# Design review of a nanobody against cytochrome B561

The target is cytochrome B561 from Pseudomonadota.

Target sequence: MLNSTAQIETSNPSRLIRRLCKHWSHKFEVSFDDQQGRIAFGEAQCLLTAGTGSLTAQVQTEDEAQLTRMETVVADHLQRMSADETFNFVWQR

Starting nanobody, numbered sequentially along the chain: EVQLVESGGGLVQPGGSLTLSCAASGSTVSDAYLAWYRQAPGKKRELVAGIASGGITSYADSVKGRFTISRDNAKNSVYLQMNSLRAEDTAVYYCAVYLDPVGPPAHWGQGTLVTVSS

Computed backbone of the complex, before any changes:
């Protein structure tokens, strides 16, 4: 099981959790509230956690190529879901 | 159904450059994650580069600084600019489209051969 984590600064972490989770809820198992979100992509998952002025995203999967893709796709979606903020993703494995 | 056709492969000397193209047909891929993979003889297919729909990119460590992935949604296409080519870059290069964040590619191209040899 491979993991990667990034923390971004945002004034609206709960909104980002809600928007990302709703975006994928039609296709994947999703659960969320204002503090946490989980999106299950079969054997892989994305976990979202709200902090004070921050959002932490964690991606978990079985292989490195899929991990790289998940990092890229999750970052891209989160960035597109904020009109007013530019995020800097630094993924730590 | 989406079909992917790669082009631009060929024989090139070490240190040279090539641009690979992949044209998609049958449906737009503007919302998809697009990737280039390669497979050398006797090796597993490996991810070379990927580009998300919004333009965020990723690269294998072995090609960082030498290869650039890009997309042109108006032409329904993805490209791989390969510079400073080395013998170990010799492989069949495939483009792939993903419709989901994980899981296998929904579609593969048939591949284009790149040979780096003096």
């Amino acid at each position: 099981m491979l993991n990667s984590t990034a923390q971004i600064e945002t004034s609206n972490p709960s909104r980002l959790i809600r928007r990302l989770c709703k975006h994928w809820s039609h296709k994947f198992e999703v659960s969320f509230d204002d503090q946490q979100g989980r999106i299950a992509f079969g054997e892989a998952q994305c976990l979202l956690t709200a902090g004070t002025g921050s959002l932490t995203a964690q991606v978990q999967t079985e292989d490195e190529a899929q991990l790289t893709r998940m990092e890229t796709v999750v970052a891209d979606h989160l960035q597109r879901m904020s009109a007013d903020e530019t995020f800097n993703f630094v993924w730590q494995r | 159904e989406v079909q992917l056709v790669e082009s631009g492969g060929g024989l090139v000397q070490p240190g040279g450059s090539l641009t690979l193209s992949c044209a998609a047909s049958g449906s737009t891929v503007s919302d998809a994650y697009l990737a280039w993979y390669r497979q050398a003889p006797g090796k597993k297919r490996e991810l070379v580069a990927g580009i998300a729909s919004g333009g965020i990119t990723s690269y294998a460590d072995s090609v960082k600084g030498r290869f650039t992935i890009s997309r042109d949604n108006a032409k329904n296409s993805v490209y791989l600019q390969m510079n400073s080519l080395r013998a170990e870059d010799t492989a069949v290069y495939y483009c792939a489209v993903y419709l989901d964040p994980v899981g296998p590619p929904a579609h593969w191209g048939q591949g284009t051969l790149v040979t780096v040899s003096s």

All structures and outcomes here are computed rather than measured, with each effect judged by comparing predicted interfaces.

1. The first variant makes V102A in CDR3, where the valine rests against target residues F41, Q66 and M70. It is predicted to bind more tightly than the starting design and becomes the current lead. Alanine keeps F41 and M70 and forms a backbone hydrogen bond with Q66. Nearby, binder Y98 gains a hydrogen bond to target R69, binder P101 shifts from target F28 and F41 to V73, and binder D100 loses its salt bridge to target K27. Removing the branched valine may let the loop settle more comfortably.

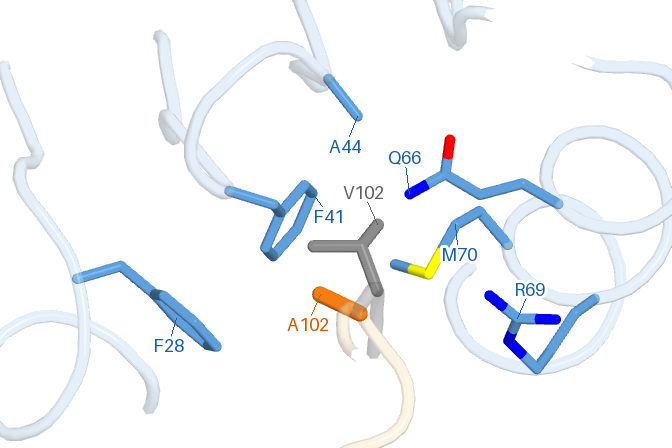
V102A is shown with the old side chain in gray, the new one in orange, and target F28, F41, A44, Q66, R69 and M70 in blue. In every panel, a dashed line is a polar contact in that particular model; a bond that most other predictions lack is treated as absent in the text.

2. S58N changes a CDR2 serine that hydrogen-bonds to target T72. The mutation is expected to help and is carried forward. Asparagine preserves that bond and also reaches target T68, which binder L47 stops touching. The longer polar side chain may contribute, although the T68 contact is largely handed from one residue to another.

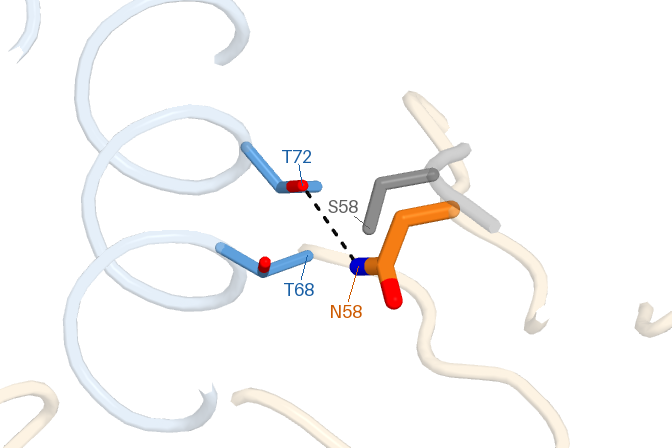
S58N is shown beside target T68 and T72.

3. N58Y and P101F are made together. Binder N58 touches target T68 and hydrogen-bonds to T72, while binder P101 lies against target M70 and V73 and bonds to R69 through its backbone. The pair is predicted to bind more weakly and is dropped. Phenylalanine trades M70 for the target's aromatic W24, F28 and F41, and tyrosine keeps T68 but loses the T72 bond. That loss may outweigh the added packing, but this variant cannot separate the mutations.

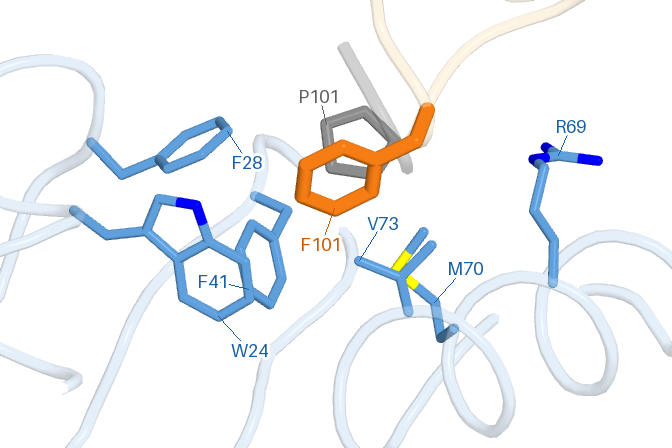
P101F is shown among target W24, F28, F41, R69, M70 and V73.

4. Y33Q replaces the CDR1 tyrosine that lies across R69, T72 and V73 on a target helix. This is computed to be strongly unfavorable, so the tyrosine stays. Glutamine reaches only R69; binder Y98 also loses its hydrogen bond to that arginine, and binder P101 leaves target V73. A slim, flexible amide probably cannot cover the helix as the broad ring does.

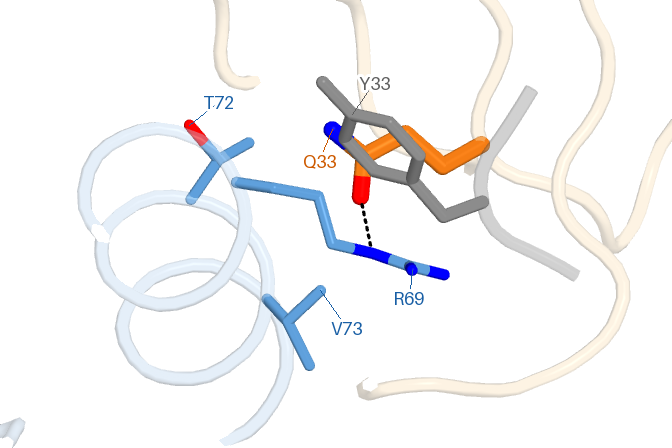
Y33Q is shown with target R69, T72 and V73.

5. G54R puts a long, charged side chain on a CDR2 glycine whose backbone hydrogen-bonds to target D76. The variant is predicted to bind far worse than the current lead. The backbone bond survives and arginine contacts target D76 and R80, but its positive charge sits close to that of R80. Repulsion is a plausible cost, as is the loss of glycine's backbone freedom.

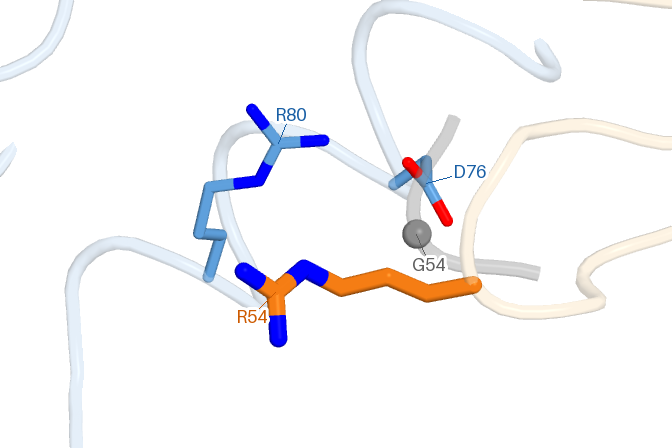
G54R is shown near target D76 and R80.

6. G54N tries a smaller, neutral residue at the same glycine, the backbone partner of target D76. It is expected to hurt greatly and is set aside. The binder cannot be placed reliably, so contacts offer no explanation. Since asparagine is uncharged, repulsion alone is unlikely to account for the sensitivity of this position.

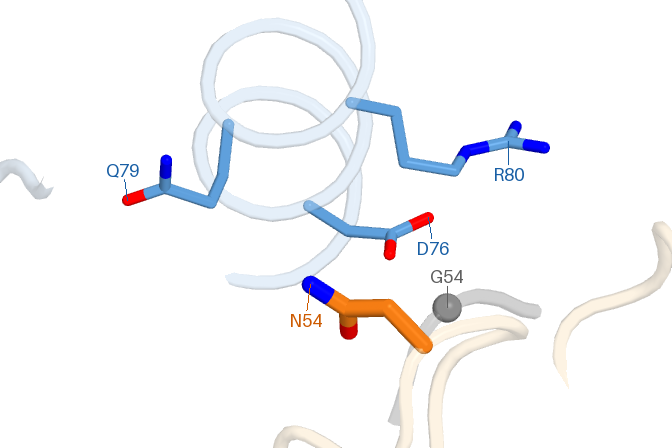
G54N is shown with target D76, Q79 and R80.

7. Y33Q is now paired with Y98E. Binder Y33 covers target R69, T72 and V73, and binder Y98 both leans on R69 and hydrogen-bonds to it. The combination is predicted to diminish binding, and neither mutation is kept. Glutamate forms a salt bridge with R69, but glutamine touches only T72, and backbone bonds from binder G55 to target D76 and from binder P101 to R69 disappear. The penalty is milder than for Y33Q alone, suggesting that the charge pair compensates in part.

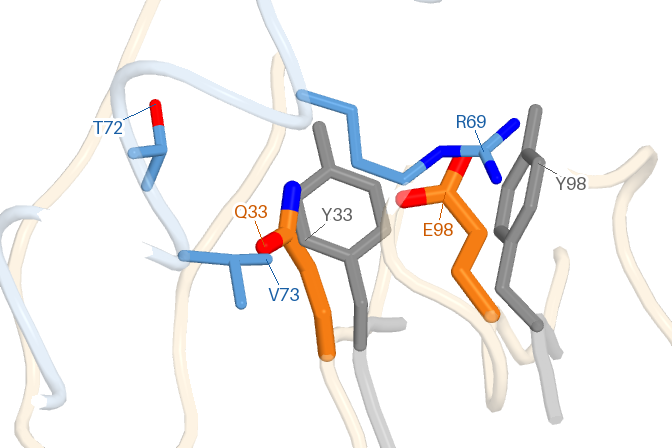
Y33Q and Y98E are shown beside target R69, T72 and V73.

8. Y33V and S53N alter the tyrosine over target R69, T72 and V73 and a CDR2 serine that hydrogen-bonds to target D76 and R80. This variant is predicted to bind much more weakly and is discarded. Valine retains only T72, and asparagine merely grazes D76 and R80. Binder D100 regains its salt bridge to target K27, apparently without making up the difference. Loss of the ring would fit the Y33Q result, though either mutation could contribute.

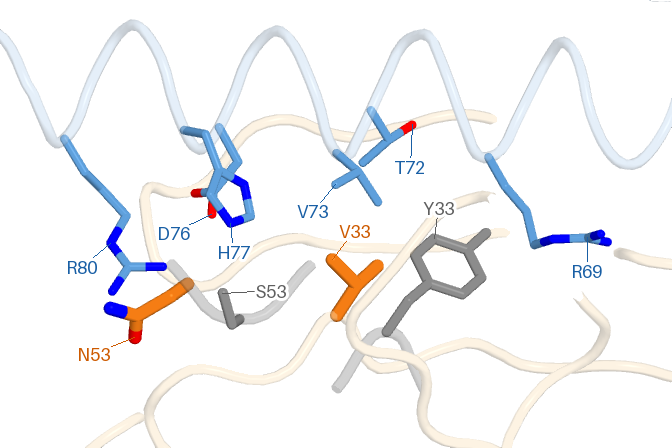
Y33V and S53N are shown with target R69, T72, V73, D76, H77 and R80.

9. A52G removes a CDR2 methyl group that sits against target T72 and D76. The change is computed to be unfavorable, and alanine remains. Glycine hardly reaches either residue, so the methyl group probably fills a small space against the helix and may also steady the loop.

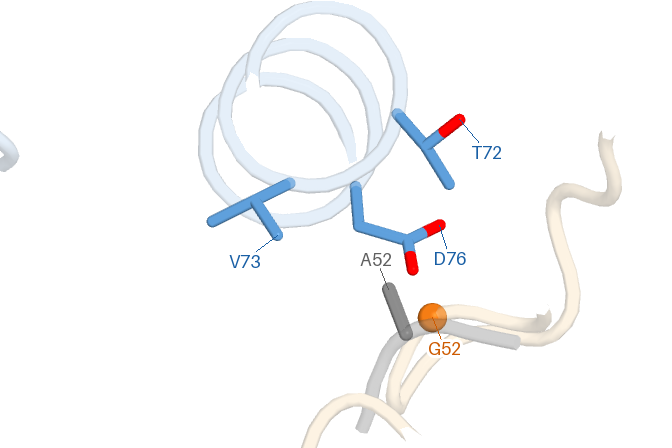
A52G is shown next to target T72, V73 and D76.

10. G54N returns alongside D100Y. The glycine's backbone bonds to target D76, and the CDR3 aspartate touches target F28. Together they are predicted to diminish binding sharply, leaving the current lead in place. Tyrosine spreads over target W24, K27 and F28, but binder positions 54 and 55 lose their backbone bonds to D76, and binder I56 comes away from target A75 and D76. G54N is the likelier cause, given its result alone; the effect of D100Y remains unknown.

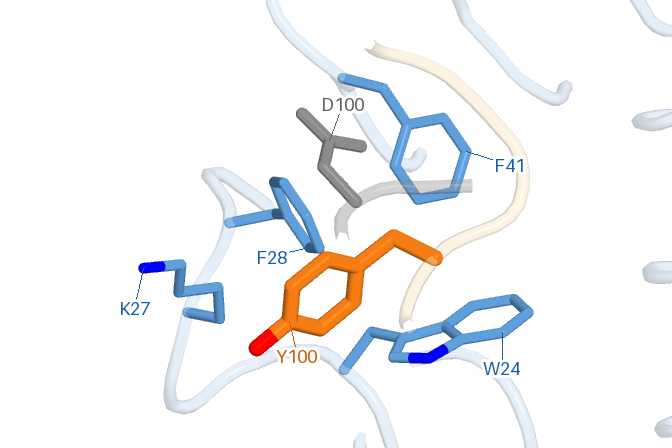
D100Y is shown among target W24, K27, F28 and F41.

11. S53G and D100E remove the serine that bonds to target D76 and R80 and lengthen the acid beside target F28. The variant is predicted to bind better and becomes the current lead. Glycine only brushes D76, but binder D31 now forms a salt bridge with R80. Binder E100 makes a backbone hydrogen bond to target R69, while binder Y98 loses its bond there. The new charge pair may repay the serine's lost bonds, but neither mutation can be credited separately.

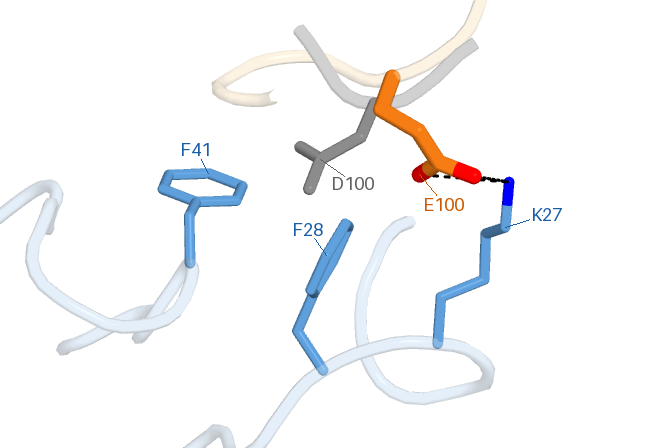
D100E is shown with target K27, F28 and F41.

12. P105Y changes a CDR3 proline that makes no consistent contact with the target. It is predicted to boost binding and joins the current lead. Tyrosine makes no lasting contact either, so any effect is probably indirect, through the shape of the loop. Binder E100 moves against target K27 and F28 and gives up its backbone bond to R69, binder P101 exchanges target W24 for V73, and binder G55 loses its bond to target D76.

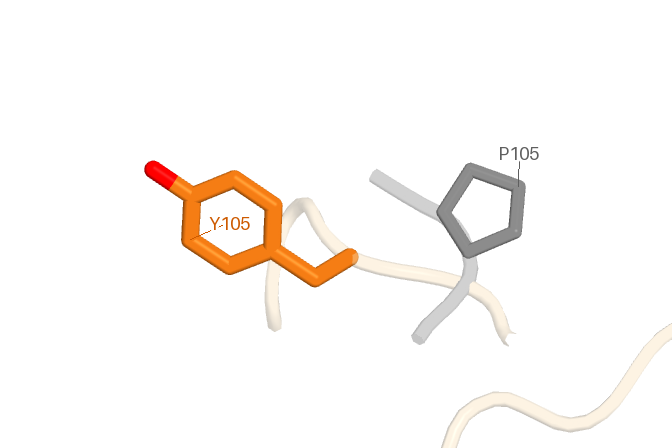
P105Y is shown with the old binder laid onto the new pose and no target residue close enough to draw.

13. E100Q neutralizes the glutamate, which now hydrogen-bonds to target W24, lies against K27 and F28, and forms a salt bridge with K27. Predicted binding is essentially unchanged, and glutamate is retained. Glutamine keeps only the packing against K27. The lost polar interactions may be worth little overall, as often happens where water competes for them.

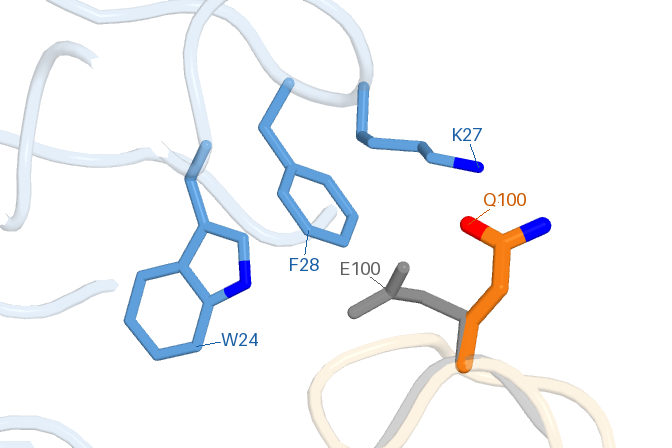
E100Q is shown beside target W24, K27 and F28.

14. A102F enlarges the alanine, which by now touches target W24, F28, F41 and M70. The mutation is computed to be about neutral and is not adopted. Phenylalanine keeps those neighbors, extends to target I39, C46 and V74, and adds a backbone bond to R69. The cost of accommodating the ring may cancel the extra packing. Its tolerance suggests that valine's drawback is shape more than size.

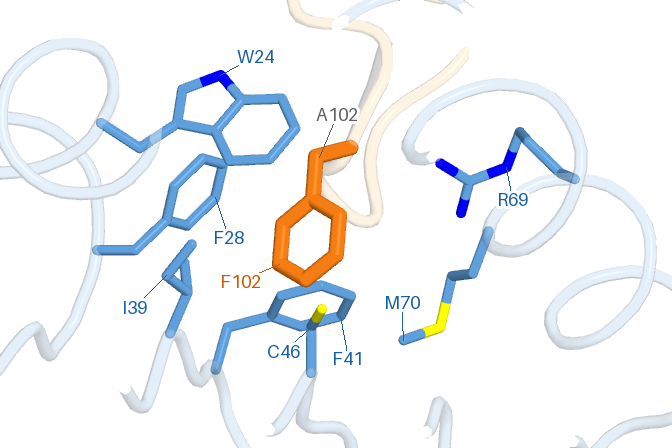
A102F is shown among target W24, F28, I39, F41, C46, R69 and M70.

15. N58Y is made alone, replacing the asparagine that touches target T68 and hydrogen-bonds to T72. It is expected to hurt, so asparagine stays. Tyrosine again holds T68 without bonding to T72, and binder L47 loses contact with target A65. This points to the T72 hydrogen bond as the useful feature here.

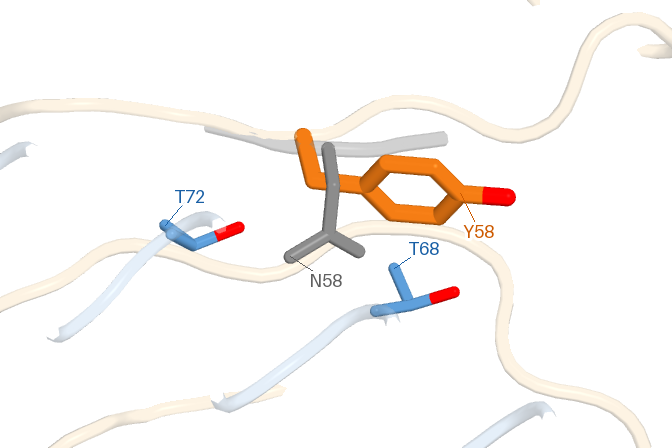
N58Y is shown with target T68 and T72.

16. I56S substitutes a small polar residue for the CDR2 isoleucine spanning target T72, A75 and D76. The variant is predicted to bind about as well as the current lead, which keeps isoleucine. Serine gives up T72 and A75 but hydrogen-bonds to D76 through both side chain and backbone. Polar bonding seems to balance the lost packing.

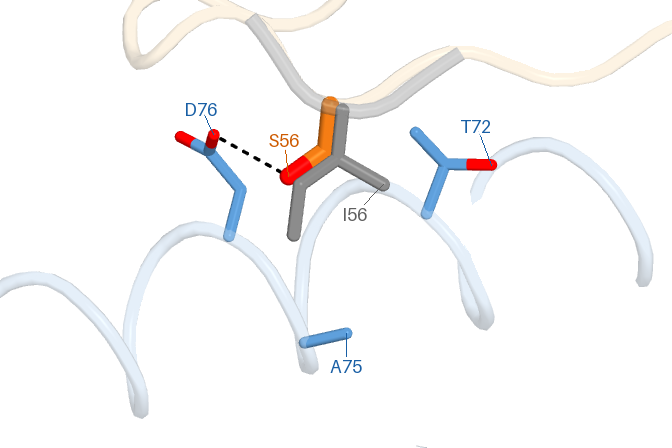
I56S is shown near target T72, A75 and D76.

17. A52N introduces an amide where the alanine rests against target D76. A large loss of binding is predicted, and the mutation is dropped. Asparagine keeps D76 and hydrogen-bonds to the backbone of target T72, but binder Y33 loses target T72 and V73, and binder L47 loses target T68. The larger side chain probably crowds the tyrosine away from the helix.

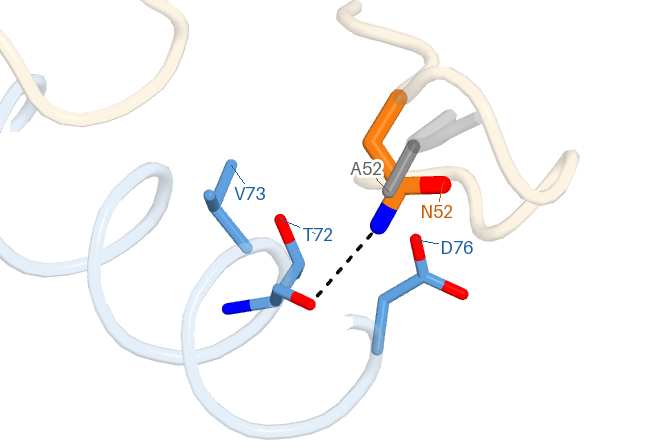
A52N is shown beside target T72, V73 and D76.

18. N58S restores the original serine in place of the asparagine that contacts target T68 and bonds to T72. It is expected to make little difference, and the current lead stands. Serine keeps the T72 bond without reaching T68. Asparagine's earlier advantage therefore seems to depend on the surrounding sequence, while both tolerated residues share the hydrogen bond.

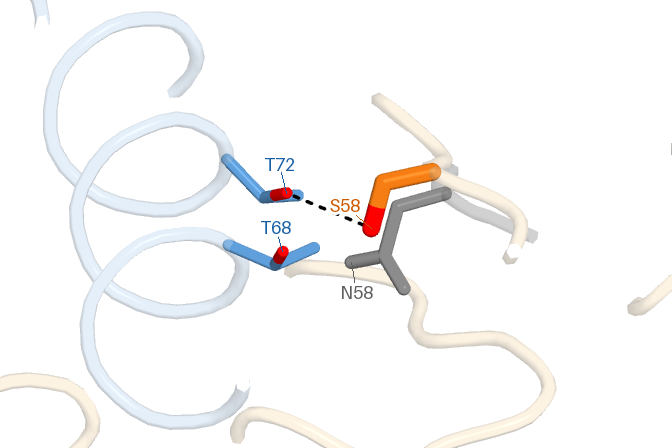
N58S is shown with target T68 and T72.

The best design overall is variant 12, which carries S53G, S58N, D100E, V102A and P105Y. It is predicted to bind far more tightly than the starting nanobody, and its interface is modelled with confidence.

Final sequence: EVQLVESGGGLVQPGGSLTLSCAASGSTVSDAYLAWYRQAPGKKRELVAGIAGGGITNYADSVKGRFTISRDNAKNSVYLQMNSLRAEDTAVYYCAVYLEPAGPYAHWGQGTLVTVSS

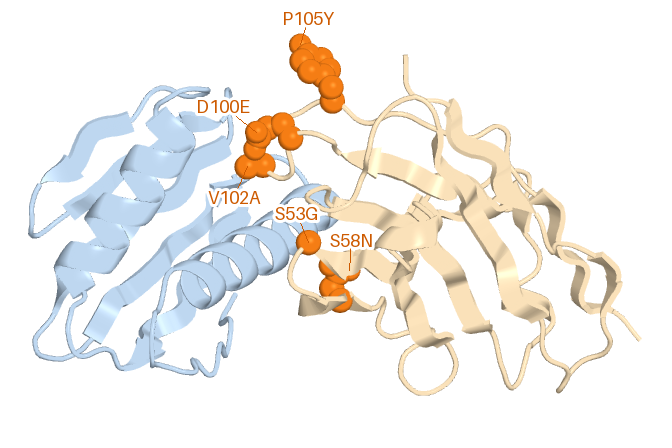
The whole final complex is shown with the target in pale blue, the binder in pale orange, and side chains that differ from the start as orange spheres.

The predictions favor a binder that fits closely along the target helix from A65 to R80. On the binder, that means a broad ring such as tyrosine at 33 over target R69, T72 and V73, alanine at 52, and glycine at 54 with its backbone bonded to target D76. Binder position 58 suits a small hydrogen-bonding partner for target T72, and 56 accepts isoleucine or serine. Glycine at 53, tested only alongside D100E, comes with a salt bridge from binder D31 to target R80.

In CDR3, the favored loop holds target R69 through the backbone of binder P101 and G103, with Y98 alongside. Binder position 102 faces target W24, F28, F41 and M70, where alanine fares better than valine and phenylalanine adds nothing. A charge at binder 100 appears optional, and tyrosine is preferred to proline at 105 despite lacking a steady contact. The predictions argue against shrinking binder Y33, adding a side chain at 54, changing the size of 52 or putting tyrosine at 58, even when the variant gains new contacts.